# Side-chain replacements in a minibinder against a Burkholderiales lysozyme

The target is a lysozyme from Burkholderiales, possibly one domain of it.

Target sequence: MATSAVHSNPNANLSLSNEARRSMRNQREGTIRGYYNDGHGSRGHCTYGIGILVHRGPCTAEELRRPLTSAQIEASFASAIREAERAVRNNVTHQQLTQAQFDALVSYAFNTGARGARETFQRVDRGDLQGAANTIMSNTYSRQHGRRVFMPGLVQRRREESAPFREAR

Starting minibinder sequence: MVENMSKEELEEKREELDEELNFTFSRIIPKVFLGNSNITKEALEILRILEEAKEVAEEMKKRGIPVDGEISKQLKQFIEAIQ

Backbone model:
């Protein structure tokens, strides 16, 4: 029986470097979601961040206007990083990543979500580093109401995130 | 022809052109920063989009329909971002 420590996952021992964590925090990942109702319409449960439950039943109007505390922001940030790390480890299983490559994929998945990073993960996992760099660099938009909206602030971030995959010449 | 489009059709056409522009940006950016310099097709697409957007905007102005500057703003931001 294989040991549980590896699970045939070559990147199981990687986690986001302290330098990358600090960089992501300093850029003020202002996408930490405040209070919202988790579910359809007004019948969901009061939640913040990536799905941290406040209480069952809908948020009050005051809760929906309430700013997150510093502690809530840090907890949501840490939780979102762990989700992104897990997404990278679970989706890149046939290639060993360098620390720089792992950090870049975590940063990318943190911003796009695991689903938004799927094509990049697939290209990296099959060794298509040039294709992964192209896919990362092309993702300079956000979806707002089902439409792509160009986000000029993402261009530099995507350049940084694609750099570890551009070494092949 | 733009003179035959309703107000709603003119507004929808501007949204479609905006989406085409954003898609074209996403094709250019990796070429610019990752070492592929052949953007002739994309440049021609941008020119077509801008010409169509101008036609729609001129018709909307003729009818007194408000025309936002979003397409011009995004193009300026894009040009600045790739320089």
């Amino acid at each position: 029986m294989a040991t549980s420590a590896v699970h045939s996952n070559p990147n199981a021992n990687l986690s986001l470097s302290n330098e990358a964590r600090r960089s992501m925090r300093n850029q003020r990942e202002g996408t930490i979601r405040g209070y919202y109702n988790d579910g359809h319409g007004s019948r969901g449960h009061c939640t913040y961040g990536i799905g941290i439950l406040v209480h069952r039943g809908p948020c009050t109007a005051e809760e929906l206007r309430r700013p997150l505390t510093s502690a809530q922001i840090e907890a949501s940030f840490a939780s979102a990083i762990r989700e992104a790390e897990r997404a990278v480890r679970n989706n890149v299983t046939h290639q060993q990543l360098t620390q720089a490559q792992f950090d870049a994929l975590v940063s990318y998945a943190f911003n796009t979500g695991a689903r938004g990073a799927r094509e990049t993960f697939q290209r990296v996992d099959r060794g298509d580093l040039q294709g992964a760099a192209n896919t990362i660099m092309s993702n300079t938009y956000s979806r707002q109401h089902g439409r792509r909206v160009f986000m000029p602030g993402l261009v530099q971030r995507r350049r940084e995130e694609s750099a570890p995959f551009r070494e092949a010449r | 022809m733009v003179e035959n489009m309703s107000k709603e059709e003119l507004e929808e056409k501007r949204e479609e052109l905006d989406e085409e522009l954003n898609f074209t940006f996403s094709r250019i950016i990796p070429k610019v920063f990752l070492g592929n310099s052949n953007i002739t097709k994309e440049a021609l697409e941008i020119l077509r989009i801008l010409e169509e957007a101008k036609e729609v905007a001129e018709e909307m102005k003729k009818r007194g329909i408000p025309v936002d500057g979003e397409i011009s703003k995004q193009l300026k931001q894009f040009i600045e971002a790739i320089q």

Every structure and binding outcome described here is a computational prediction rather than a measurement.

## 1. Glutamate 15 to glutamine

Changing glutamate 15 to glutamine in the binder's first helix leaves predicted binding about the same. The replacement removes a charge while keeping the side chain's size. Neither design has a reliable placement on the target, and the start remains the running best.

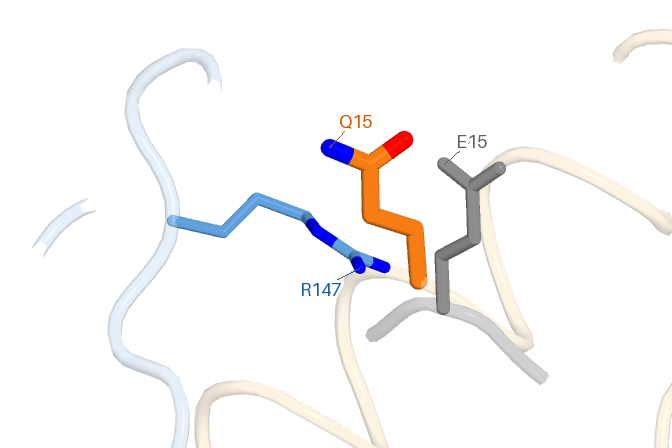
Glutamate 15 to glutamine, with the old side chain in gray, the new one in orange and target Arg147 in blue. Throughout, dashed lines are the polar contacts of just the one model drawn; the text follows the consensus of the predictions, so the two can differ.

## 2. Asparagine 22 to isoleucine

Asparagine 22 to isoleucine, also in helix 1, is disfavored by the calculation. A polar amide gives way to a branched hydrocarbon, but with both placements uncertain, no contact explains the drop.

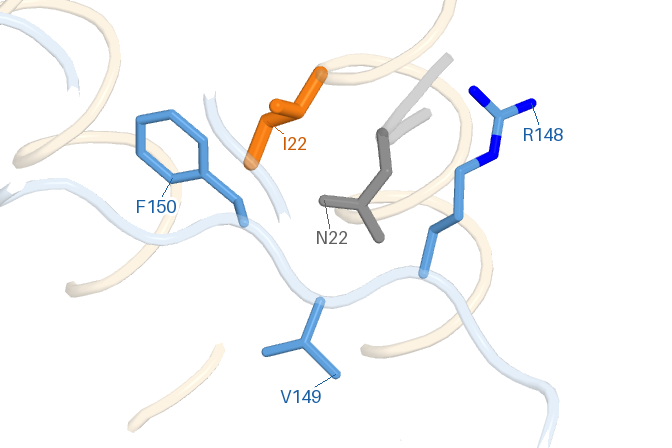
Asparagine 22 to isoleucine, with target Arg148, Val149 and Phe150.

## 3. Serine 26 to glycine

The variant carrying serine 26 to glycine scores below the start. Glycine tends to loosen helices and may do so in helix 1, though there is still no dependable interface to inspect.

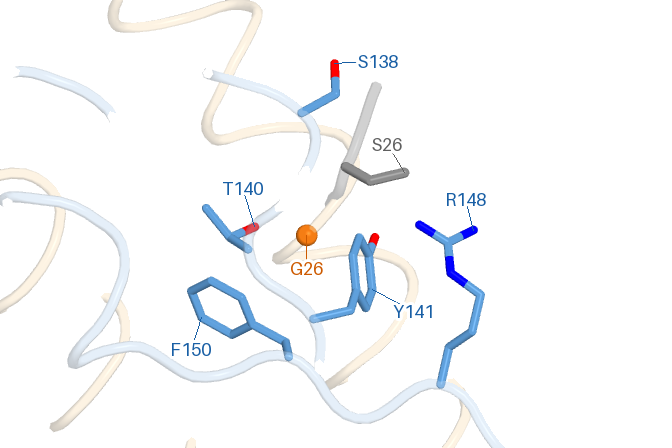
Serine 26 to glycine, with target Ser138, Thr140, Tyr141, Arg148 and Phe150.

## 4. Glutamate 15 to tryptophan and glutamate 19 to arginine

Together, glutamate 15 to tryptophan and glutamate 19 to arginine are predicted to impair binding. Helix 1 trades two acids for a bulky ring and a positive charge. The docking remains unresolved, and neither replacement can be blamed individually.

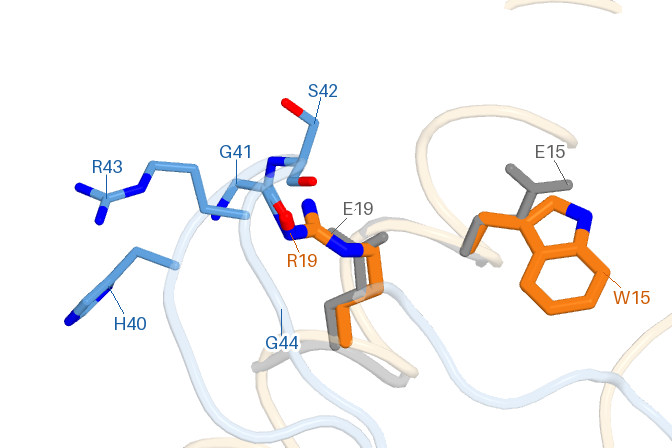
Glutamate 15 to tryptophan and glutamate 19 to arginine, with the old binder superposed on the new pose and target His40 through Gly44 drawn.

## 5. Phenylalanine 25 to tyrosine and glutamine 77 to histidine

With phenylalanine 25 to tyrosine in helix 1 and glutamine 77 to histidine in helix 3, the variant is expected to be a weaker binder. It also lacks a trustworthy placement, so the cause is unclear. The running best is still the start.

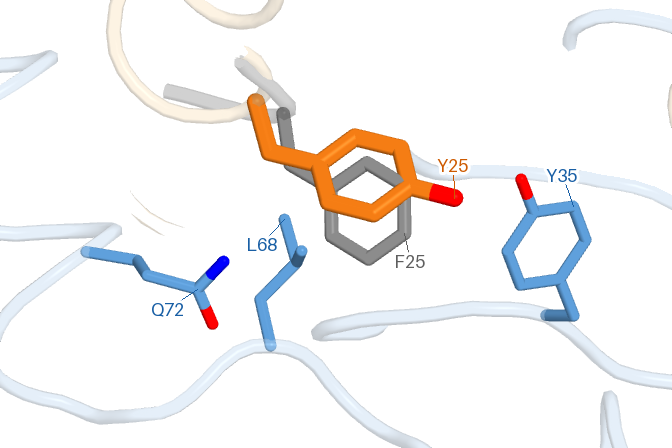
Phenylalanine 25 to tyrosine, with the old binder superposed on the new pose and target Tyr35, Leu68 and Gln72 drawn.

## 6. Glutamate 19 to aspartate and leucine 34 to phenylalanine

Glutamate 19 to aspartate and leucine 34 to phenylalanine, both in helix 1, are strongly favored by the calculation as a pair. The binder now takes up a defined position. Its Asp19 forms a salt bridge with target Arg148 and hydrogen-bonds to that residue's backbone. About four turns along, its Phe34 rests against target Ala133, Asn134, Met137 and Arg166.

The shorter acid may hold its polar partners with less flexibility, while the ring offers a broad face to the target's helices. Their separate contributions are unknown, and both pass into the new running best.

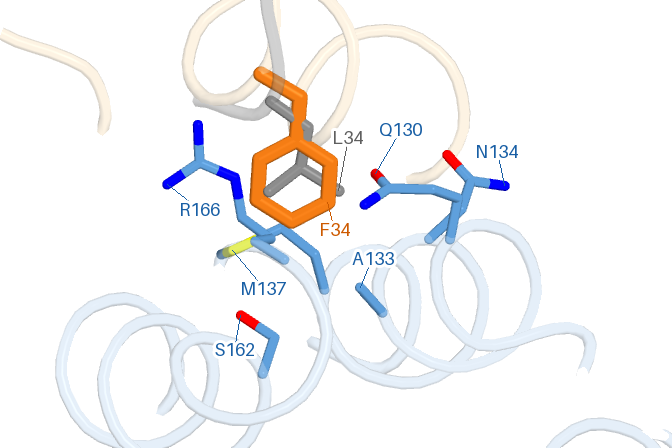
Leucine 34 to phenylalanine, with target Gln130, Ala133, Asn134, Met137, Ser162 and Arg166.

## 7. Alanine 81 to valine

In helix 3, alanine 81 to valine is predicted to improve binding. Alanine already touches target Phe150 and Pro152, and valine keeps both while reaching Val155. Binder Gln74 also gains a hydrogen bond to the backbone of target Phe150. The two extra methyl groups probably cover this nonpolar patch more fully, and Val81 joins the running best.

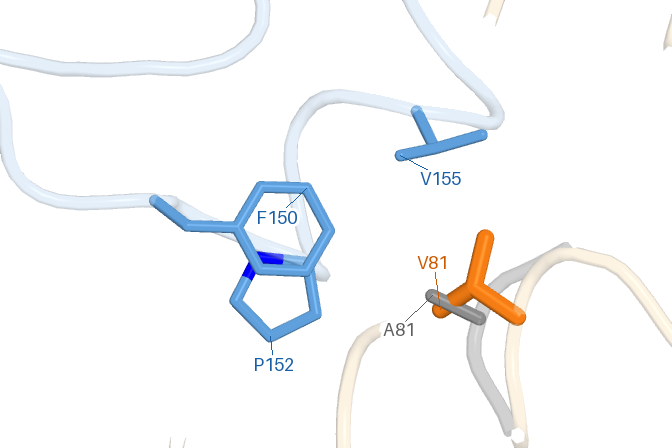
Alanine 81 to valine, with target Phe150, Pro152 and Val155.

## 8. Serine 26 to tyrosine

Predicted binding is much weaker with serine 26 to tyrosine. In the running best, this helix 1 serine sits against target Ser138 and Tyr141; with tyrosine, the binder no longer docks convincingly. The ring is probably too large. Glycine also fared worse, albeit in the starting design, which suggests a preference for a small side chain over either extreme.

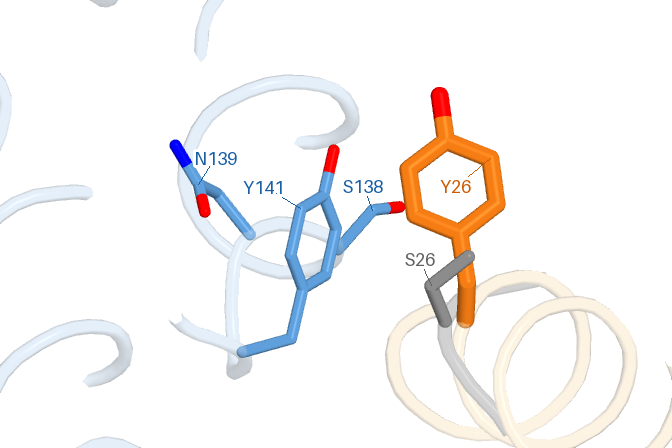
Serine 26 to tyrosine, with target Ser138, Asn139 and Tyr141.

## 9. Glutamine 74 to methionine

Glutamine 74 to methionine, in helix 3, scores below the running best. The glutamine hydrogen-bonds to the backbone of target Phe150, whereas methionine finds no lasting contact. Losing that bond plausibly outweighs a new one between the backbone of binder Phe34 and target Arg166. Gln74 stays.

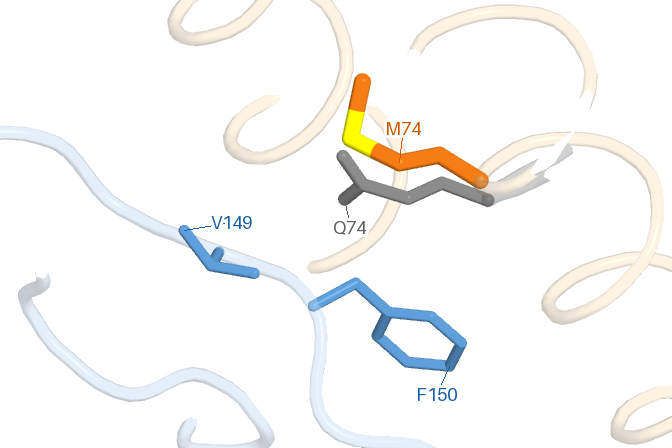
Glutamine 74 to methionine, with target Val149 and Phe150.

## 10. Phenylalanine 25 to methionine

The calculation disfavors phenylalanine 25 to methionine in helix 1. Both side chains meet target Phe150, but a flexible chain may fit that ring less well than phenylalanine does. The salt bridge to target Arg147 also shifts from binder Glu15 to Asp18, so the cause need not be purely local. Phe25 is retained.

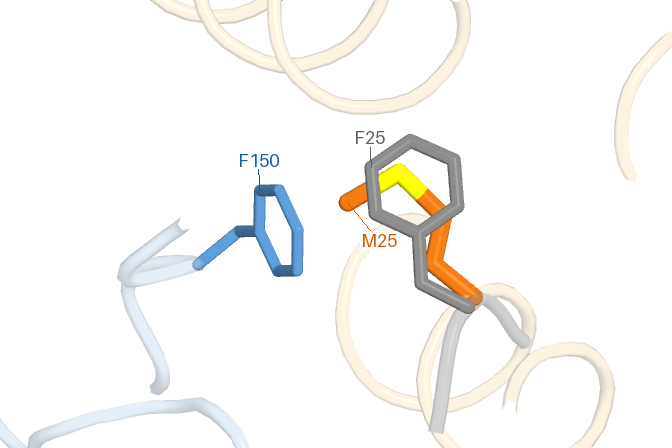
Phenylalanine 25 to methionine, with target Phe150.

## 11. Asparagine 22 to phenylalanine

Asparagine 22 to phenylalanine is expected to give a far weaker binder. Asparagine lies along the target strand at Arg148, Val149 and Phe150, hydrogen-bonding to the backbone of the first and last. Phenylalanine touches only Arg148.

Elsewhere on the binder, Glu15 loses its salt bridge to target Arg147, Asp19 its hydrogen bond to the backbone of target Arg148, and Ser26 its contact with target Tyr141. The ring seems to push helix 1 out of position, and a new salt bridge from binder Asp68 to target Arg147 does not compensate. The running best is unchanged.

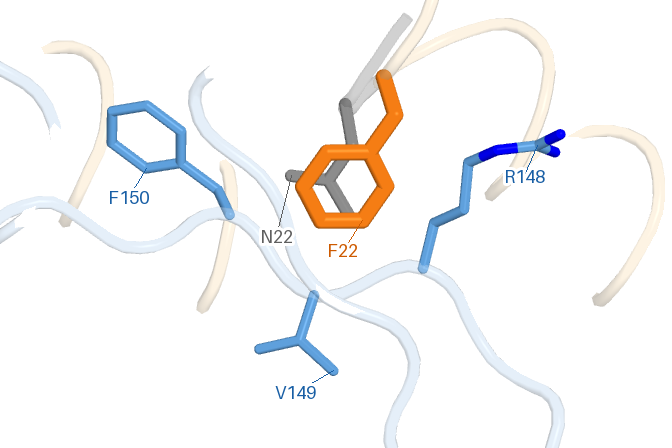
Asparagine 22 to phenylalanine, with target Arg148, Val149 and Phe150.

## 12. Phenylalanine 78 to tyrosine

Changing phenylalanine 78 to tyrosine in helix 3 weakens predicted binding. Either ring contacts target Phe150, but in the variant binder Asn22 loses its packing against target Val149 and Phe150, along with its hydrogen bond to the latter's backbone. The added hydroxyl may disturb the fit around that strand, and Phe78 is kept.

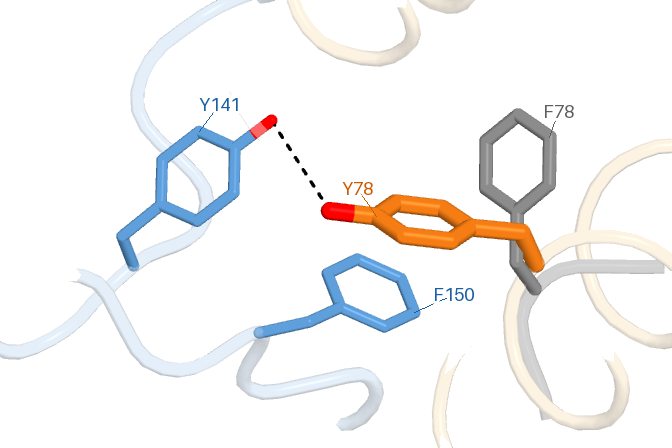
Phenylalanine 78 to tyrosine, with target Tyr141 and Phe150.

## 13. Isoleucine 29 to phenylalanine

The helix 1 replacement isoleucine 29 to phenylalanine scores far below the running best. Isoleucine nestles among target Met137, Thr140 and Phe150, while the variant cannot be placed reliably. Both side chains are hydrophobic, so size or shape is the likely problem.

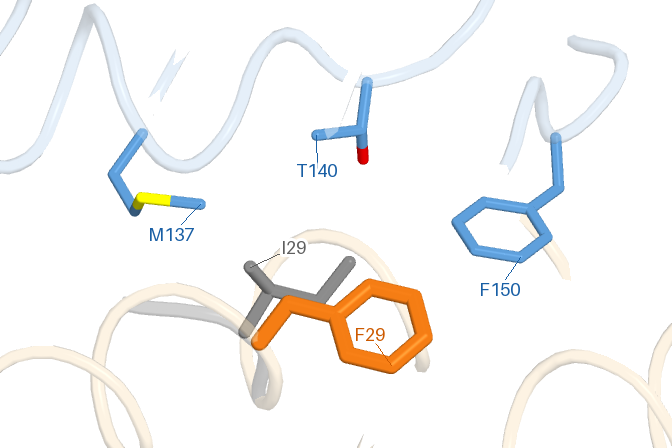
Isoleucine 29 to phenylalanine, with the variant superposed on the earlier pose and target Met137, Thr140 and Phe150 drawn.

## 14. Proline 30 to threonine and phenylalanine 78 to leucine

Combining proline 30 to threonine in helix 1 with phenylalanine 78 to leucine in helix 3 is predicted to impair binding severely. Beforehand, the proline contacts target Met137 and Ser138, and the phenylalanine target Phe150; afterward, no clear binding mode emerges. Altered helix geometry, loss of the aromatic ring or both could be responsible. Neither replacement is carried forward.

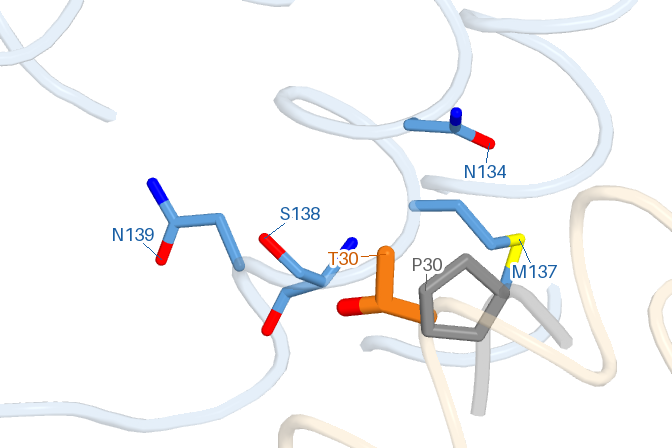
Proline 30 to threonine, with the variant superposed on the earlier pose and target Asn134, Met137, Ser138 and Asn139 drawn.

## 15. Asparagine 22 to valine

Predicted binding is stronger with asparagine 22 to valine, which enters the running best. Valine gives up the hydrogen bonds to the target backbone and the contact with target Val149, but still lies against Arg148 and Phe150 and now reaches Tyr141.

A compact nonpolar group beside these aromatic rings apparently repays the lost bonds, where phenylalanine seems too bulky. The similar isoleucine was disfavored, but in the starting design, so either its extra carbon or that different background could account for the contrast.

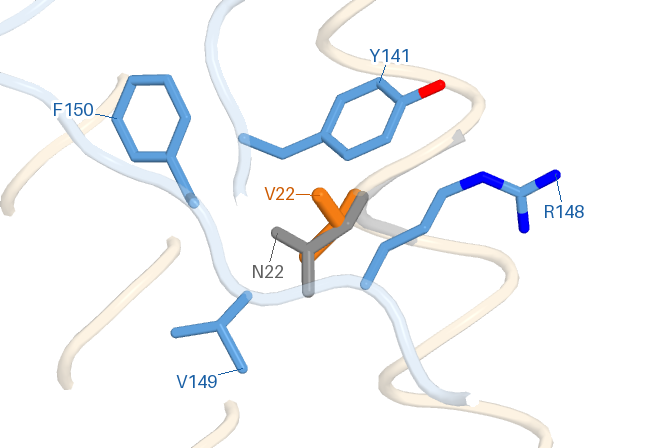
Asparagine 22 to valine, with target Tyr141, Arg148, Val149 and Phe150.

## What the predictions favor against this target

The best design overall: MVENMSKEELEEKREELDDELVFTFSRIIPKVFFGNSNITKEALEILRILEEAKEVAEEMKKRGIPVDGEISKQLKQFIEVIQ

It carries glutamate 19 to aspartate, asparagine 22 to valine, leucine 34 to phenylalanine and alanine 81 to valine. It scores far above the start, and its interface is predicted with confidence.

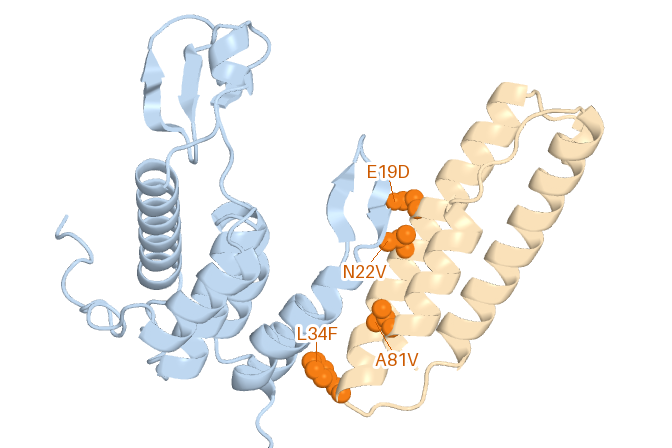
The whole final complex, with the target in pale blue, the binder in pale orange and side chains that differ from the start as orange spheres.

The predictions favor a largely hydrophobic cluster around target Phe150. The binder supplies compact, branched Val22 and Ile29 and aromatic Phe25 and Phe78, while its Val81 extends the patch to target Pro152 and Val155. Binder Gln74 adds a hydrogen bond to the backbone of target Phe150.

At one end of helix 1, the favored design presents acidic Glu15 and Asp19 to target Arg147 and Arg148. At the other, its aromatic Phe33 and Phe34 cover the helical surface around target Met137. Between them, its small Ser26 and Pro30 sit close to target Ser138. Of these, Asp19, Phe34 and Pro30 are tested only in paired replacements, Glu15 only before a defined interface appears, and Phe33 not at all.

Above all, the calculations argue against large aromatic rings at binder positions 22, 26 and 29. They also disfavor methionine at 25 or 74 and tyrosine at 78.